Side-chain swaps in a nanobody against a DUF1802 family protein

The surface this nanobody covers on its target, a DUF1802 family protein from Verrucomicrobiota, is made largely of loops and two helical stretches, with a little strand. Aromatic and aliphatic side chains lie there among acidic and basic ones. All structures and binding effects described here are computed predictions, and none has been measured.

Target sequence: MAVFFKDWAVICEAIGQGEQDVILRKGGIHEGREGFSFKHEEFYLFPTLFHAQGDMVKAPWDELAPQLARGKAWELGDQVSIKYRCRVLKAETLTDWAEVQSLDSRHIWKEEIIRERFDWAGKGMSEGSIHVAYLKVEVLDEPLELHYEKSMGGCRSWLEMPL

Starting nanobody (VHH): EVQLAESGGGLVEPGGSLRLSCAASGRGVIILDAGWGRQAPGKQRELVATIDIDGDLSYVDSVKGRFTISRDNAKNTVYLQMNSLKPEDTAVYYCNAFYKDPGRKLETSWGQGTQVTVSS

Numbering is sequential along each chain and follows no antibody scheme. The binder meets the target with its three variable loops, CDR1 to CDR3, and a few framework residues. Every swap is in the binder, and each step starts from the reference, the best design so far.

Step 1 combines p.Asp33Ile in CDR1 with p.Asn96Gln and p.Phe98Leu in CDR3. Asp33 lies against target Trp120 near Glu116, Asn96 touches target Ala121, and Phe98 rests on target Ile113 and Glu116. Carrying these swaps, the binder is predicted to bind far worse than the reference. It has no reliable placement on the target, and no single swap can be blamed.

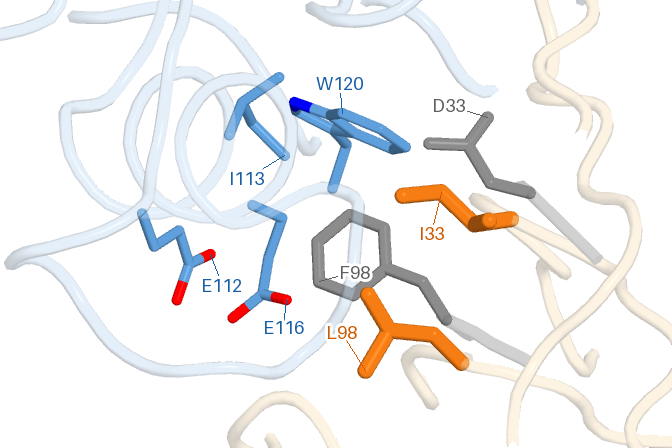
Swaps p.Phe98Leu and p.Asp33Ile, old side chains gray and new ones orange, with target Glu112, Ile113, Glu116 and Trp120 in blue. Throughout, dashed lines are the polar contacts of just the one model drawn; the description keeps to bonds found in a majority of the models.

Step 2 is p.Thr50Arg in CDR2, where threonine touches target Ile29 and Trp120. The swap is predicted to be highly beneficial for binding, and the variant becomes the reference. Arg50 forms a salt bridge with target Glu116, lies against Trp120 and hydrogen-bonds to its backbone. The binder shifts, so that its Asp52 and Asp56 pair with target Lys26, while its Asp54 loses a bridge to target Arg25. Arginine's length and charge probably suit this spot, and may also offset repulsion between binder Asp33 and target Glu116.

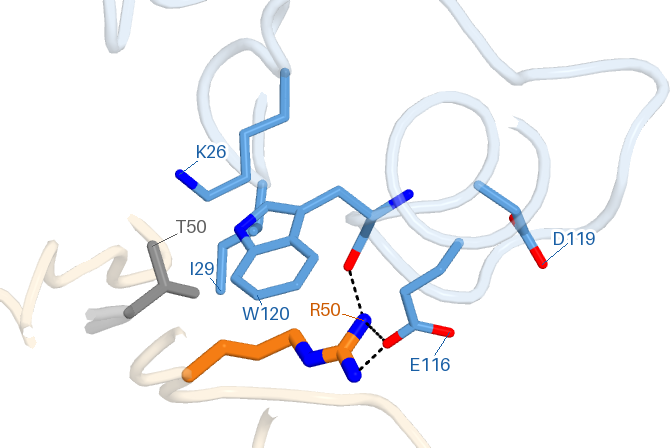
Swap p.Thr50Arg with target Lys26, Ile29, Glu116 and Trp120.

Step 3 makes p.Asp52Thr in CDR2. The aspartate pairs with target Lys26 and leans on Trp120. There is reason to expect much weaker binding. No dependable pose emerges, but threonine cannot form the salt bridge, which is a plausible cause.

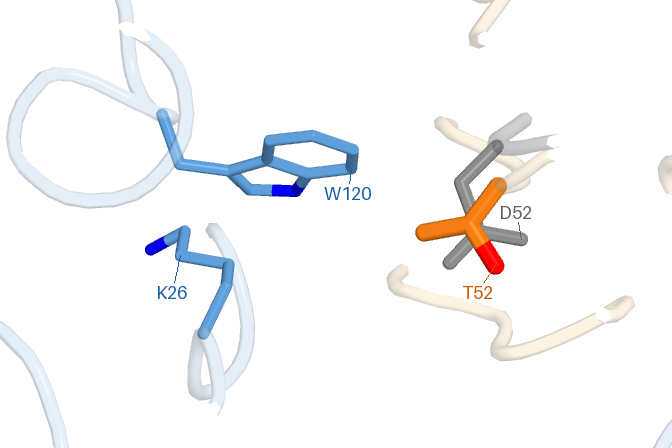
Swap p.Asp52Thr with target Lys26 and Trp120.

Step 4 joins p.Asp33Leu, p.Arg50Tyr and p.Gly55Glu. Asp33 and Arg50 both touch target Trp120, Arg50 bridges to target Glu116, and Gly55 in CDR2 grazes target Cys155. In this variant, predicted recognition of the target is far poorer. Its contacts are uncertain; losing the arginine's charge may matter, though the other swaps could contribute.

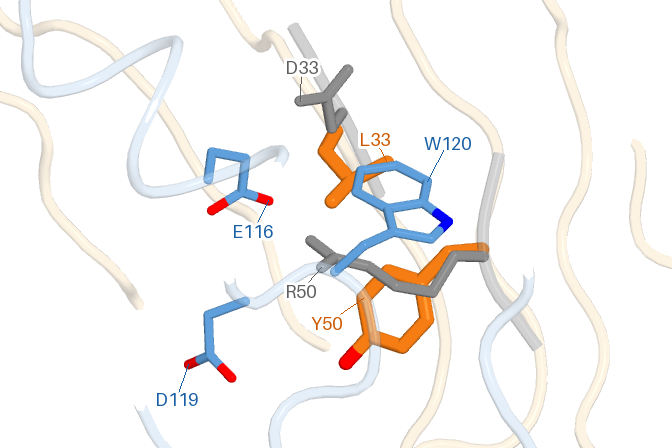
Swaps p.Arg50Tyr and p.Asp33Leu, laid onto the reference pose, with target Glu116, Asp119 and Trp120.

Step 5 pairs p.Asp52Lys with p.Lys100Arg in CDR3. The old residues form salt bridges with target Lys26 and Asp55, respectively. With both swaps in place, modelled binding is much weaker than for the reference, and the binder cannot be placed with confidence. Position 100 keeps its charge, so the likelier cause is a new positive charge facing target Lys26.

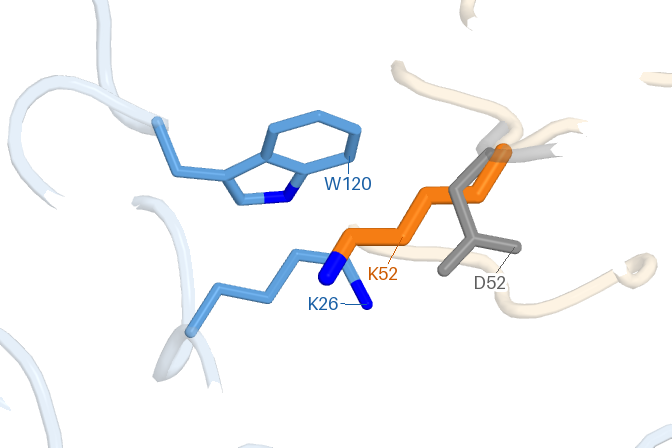
Swap p.Asp52Lys, laid onto the reference pose, with target Lys26 and Trp120.

Step 6 brings p.Leu32Phe in CDR1 and p.Phe98Ile. Leu32 touches target Phe50 and Met56, while Phe98 covers Glu112, Ile113 and Glu116 on a target helix. Carrying the pair, the binder is expected to bind far worse. Phe32 meets target Ala52, Asp55 and Met56, and Ile98 keeps only target Glu116. The binder moves, its Asp33 gaining a bridge to target Arg117 as its Ser58 and Val60 leave target Ile29. The altered shapes seem to unseat it.

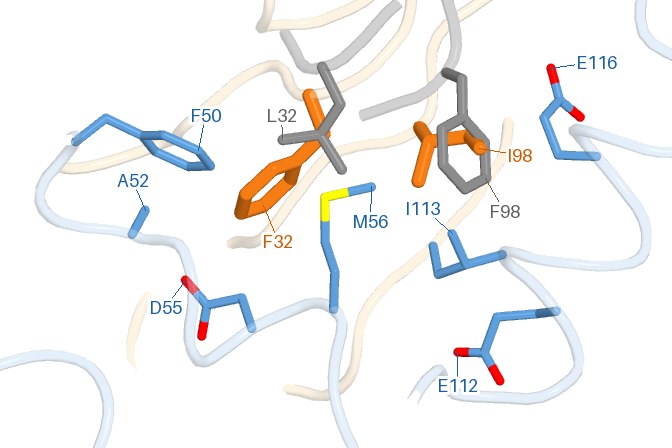
Swaps p.Leu32Phe and p.Phe98Ile with target Phe50, Met56, Ile113 and Glu116.

Step 7 makes p.Arg50Ile and p.Tyr59Ser in CDR2. Arg50 holds target Glu116 and Trp120, and Tyr59 only brushes target Ile29. The pair is predicted to be very detrimental to binding. Ser59 stays marginal, and Ile50 touches target Ile29 and Trp120, as the original threonine did. The pose shifts and both bridges to target Lys26 disappear, suggesting that arginine helps position the whole loop.

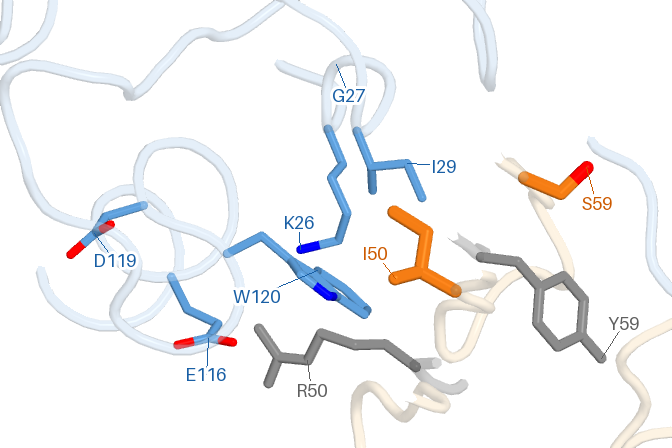
Swaps p.Arg50Ile and p.Tyr59Ser with target Lys26, Ile29, Glu116 and Trp120.

Step 8 combines p.Leu57Ile in CDR2 with p.Lys100Met and p.Leu106Phe in CDR3. Leu57 has no lasting contact, Lys100 pairs with target Asp55, and Leu106 touches target Glu112 and Ile113. There is reason to expect stronger binding, and all three swaps enter the reference. Ile57 still has no stable partner. Met100 gives up the salt bridge but lies against target Asp55 and Met56, while Phe106 adds target Met56 and Lys110 to the leucine's contacts. Broader packing across both helices may explain the gain, though no swap is tested alone.

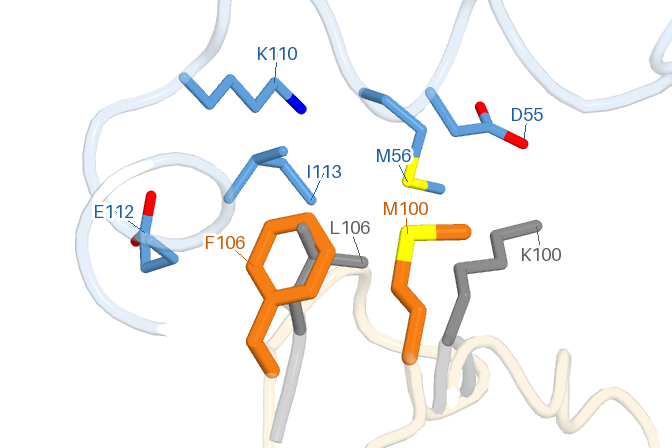
Swaps p.Leu106Phe and p.Lys100Met with target Asp55, Met56, Lys110, Glu112 and Ile113.

Step 9 introduces p.Ile51Phe and p.Ser58Leu in CDR2. Ile51 skims target Trp120, while Ser58 hydrogen-bonds to that residue and touches target Ile29. In this variant, computed recognition is poorer. Phe51 remains peripheral, and Leu58 settles against target Trp120 and Ala121. Binder Arg50 and Val60 also lose touch with target Ile29, so the cost may come from the missing hydrogen bond and looser packing on that loop.

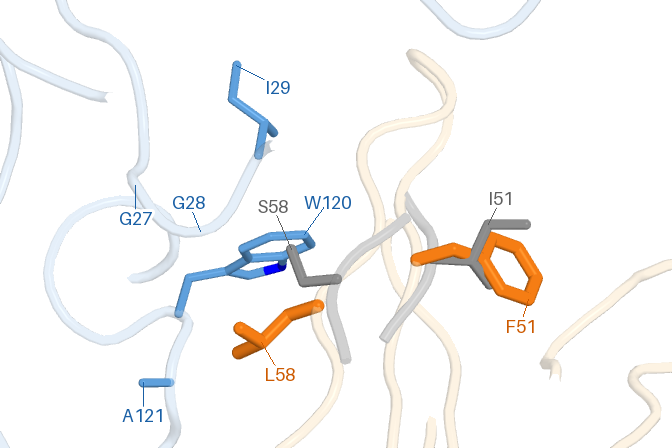
Swaps p.Ser58Leu and p.Ile51Phe with target Ile29, Trp120 and Ala121.

Step 10 is p.Phe98Ile alone, replacing a ring that now rests on target Glu116. With it in place, predicted binding is much weaker than for the reference. There is no trustworthy pose to inspect, but a shorter, branched side chain may be unable to replace the ring's flat surface against the helix.

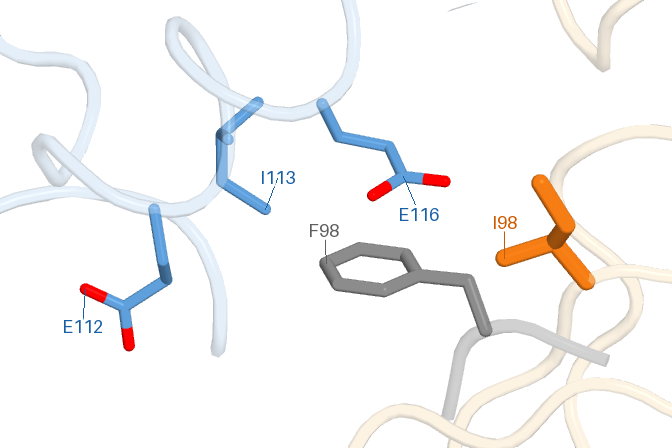
Swap p.Phe98Ile with target Glu112, Ile113 and Glu116.

Step 11 joins p.Leu32Glu, p.Asp33Leu and p.Phe106Pro. Leu32 touches target Met56, Asp33 touches target Trp120, and Phe106 reaches both target helices. Carrying all three, the binder is predicted to bind far worse, and its position is unresolved. A charge beside methionine, the lost aromatic ring and proline's restricted backbone are all possible causes.

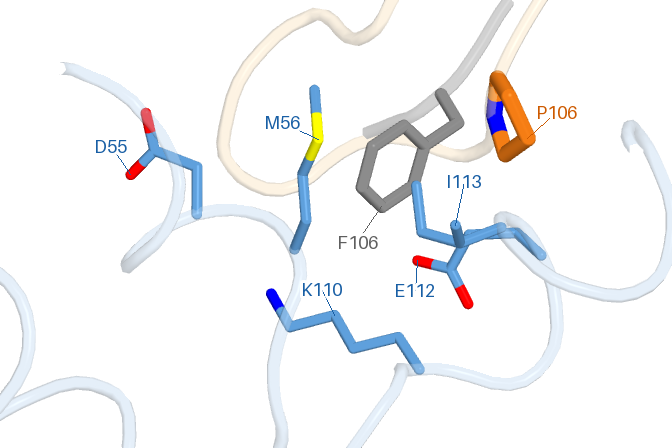
Swap p.Phe106Pro with target Met56, Lys110, Glu112 and Ile113.

Step 12 makes p.Leu32Asn, changing the leucine beside target Met56. The swap is expected to be detrimental to binding. Asn32 still reaches that methionine, but binder Ile30, Met100 and Phe106 lose contact with target Ala52, Met56 and Lys110, respectively. A polar amide probably supports this hydrophobic cluster less well.

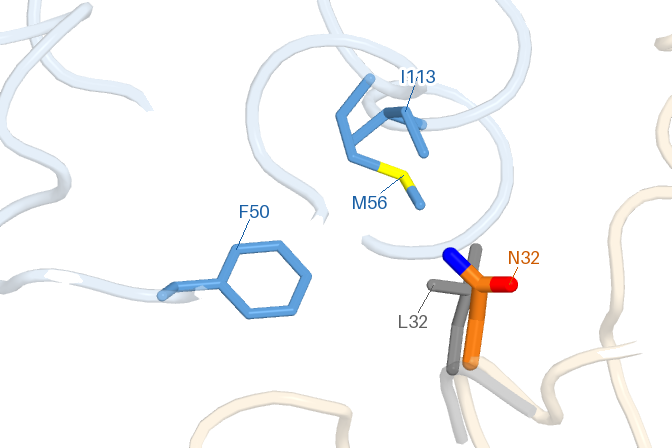
Swap p.Leu32Asn with target Phe50, Met56 and Ile113.

Step 13 is p.Asp52Asn, at the aspartate that contacts target Lys26 and Trp120. There is reason to expect weaker binding. Asn52 keeps only the tryptophan contact, and binder Asp56 also loses its bridge to target Lys26. Since asparagine is nearly the same shape but neutral, the charge itself appears to matter.

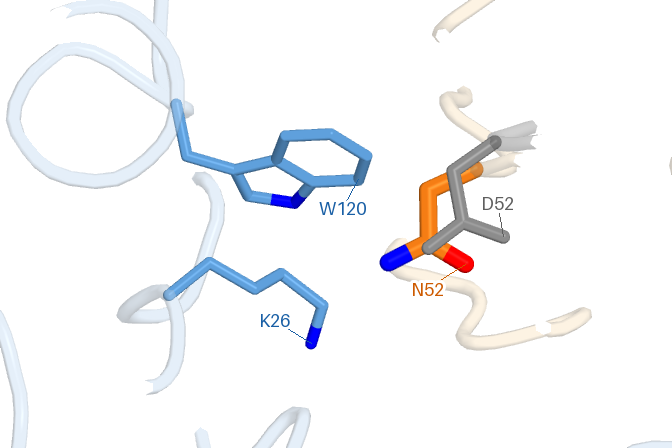
Swap p.Asp52Asn with target Lys26 and Trp120.

Step 14 makes p.Phe106Val, where the ring touches target Met56, Lys110, Glu112 and Ile113. In this variant, modelled recognition is far poorer. Of those partners, valine reaches only Glu112. It is presumably too short to span the helices, which supports a role for the ring in step 8.

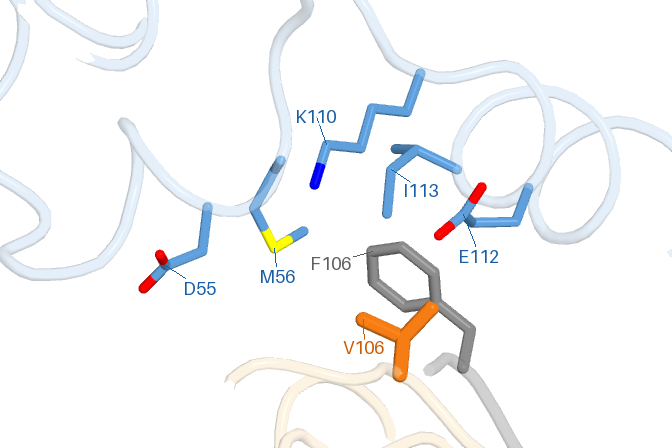
Swap p.Phe106Val with target Met56, Lys110, Glu112 and Ile113.

Step 15 is p.Asp52Ile, again at the partner of target Lys26 and Trp120. With isoleucine in place, computed binding is much weaker than for the reference. The tryptophan contact survives, the salt bridge goes, and binder Glu46 comes near the like-charged target Glu31. Isoleucine and threonine both fare worse than asparagine, so branching near the backbone may add to the cost of losing the charge.

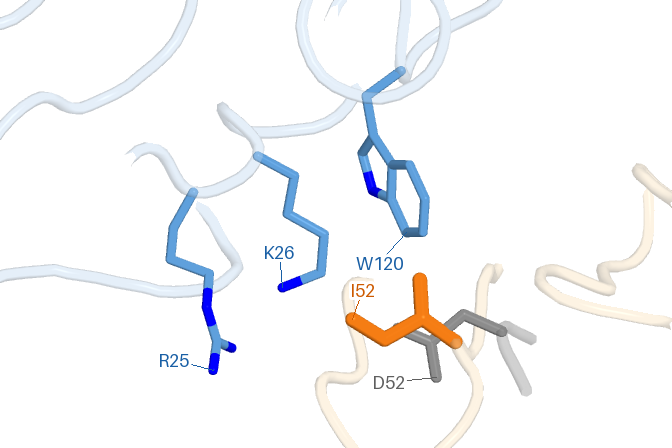
Swap p.Asp52Ile with target Arg25, Lys26 and Trp120.

Step 16 pairs p.Ser58Asn with p.Phe106Arg. Ser58 contacts target Ile29 and Trp120, and Phe106 covers the patch around target Met56 and Ile113. Carrying both, the binder is expected to bind far worse. No convincing complex results; arginine may be a poor substitute for the ring, especially near target Lys110, but the two effects cannot be separated.

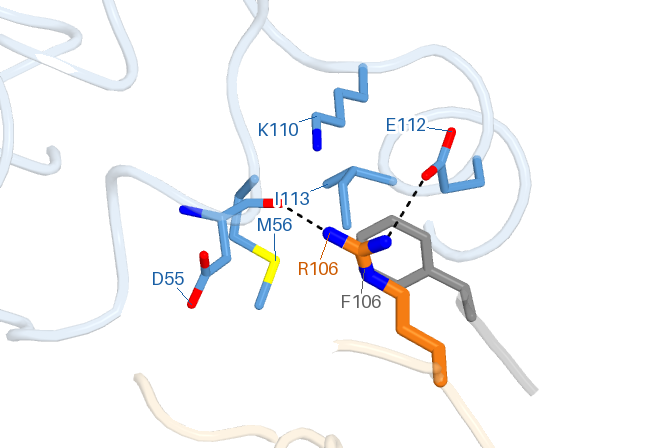
Swap p.Phe106Arg with target Met56, Lys110, Glu112 and Ile113.

Step 17 makes p.Val29Ile and p.Ile30Leu in CDR1. Val29 has no persistent contact, and Ile30 rests on target Ala52. The pair is predicted to be beneficial for binding and is kept. Binder Ile29 still has no regular partner, while Leu30 only grazes target Phe50, His51, Ala52 and Met56. These contacts do not explain the gain.

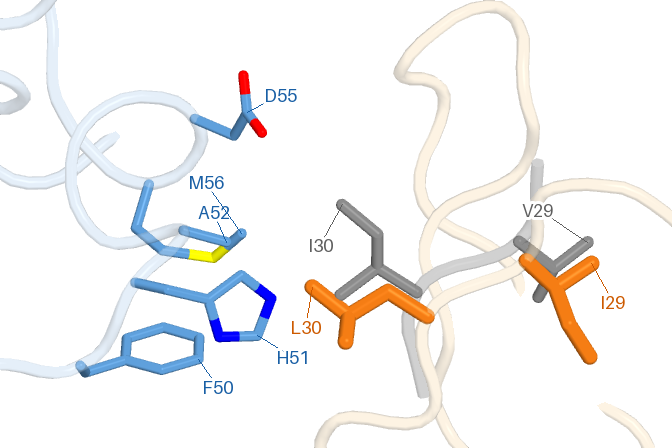
Swaps p.Ile30Leu and p.Val29Ile with target Phe50, His51, Ala52 and Met56.

The step 17 design is the best overall, with a confidently modelled interface and far better predicted binding than the start. It carries p.Val29Ile, p.Ile30Leu, p.Thr50Arg, p.Leu57Ile, p.Lys100Met and p.Leu106Phe.

Final sequence: EVQLAESGGGLVEPGGSLRLSCAASGRGILILDAGWGRQAPGKQRELVARIDIDGDISYVDSVKGRFTISRDNAKNTVYLQMNSLKPEDTAVYYCNAFYMDPGRKFETSWGQGTQVTVSS

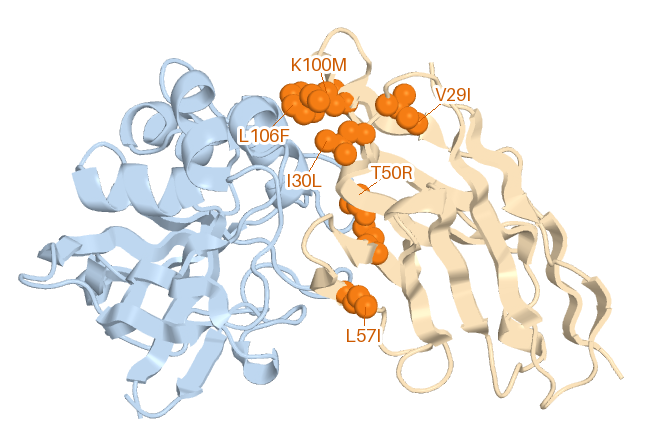
The final complex, target pale blue and binder pale orange, with side chains that differ from the start as orange spheres.

Against this target, the predictions favor matched charges in CDR2. Binder Arg50 engages target Glu116 and Trp120, binder Asp52 pairs with target Lys26, and binder Asp56 bridges to target Arg25 and Lys26. A small hydrogen-bonding serine seems to suit binder position 58, although it is only varied alongside other swaps.

In the other loops, they favor well-fitted hydrophobic side chains: binder Leu32 on target Met56, binder Phe98 on target Glu116, and binder Phe106 across both helices. Methionine at binder position 100 and the swaps at 29, 30 and 57 have support only as parts of combinations. The changes to avoid, by these predictions, are removing the charge at binder position 50 or 52, making position 32 polar, and trading the ring at 98 or 106 for a smaller, branched side chain.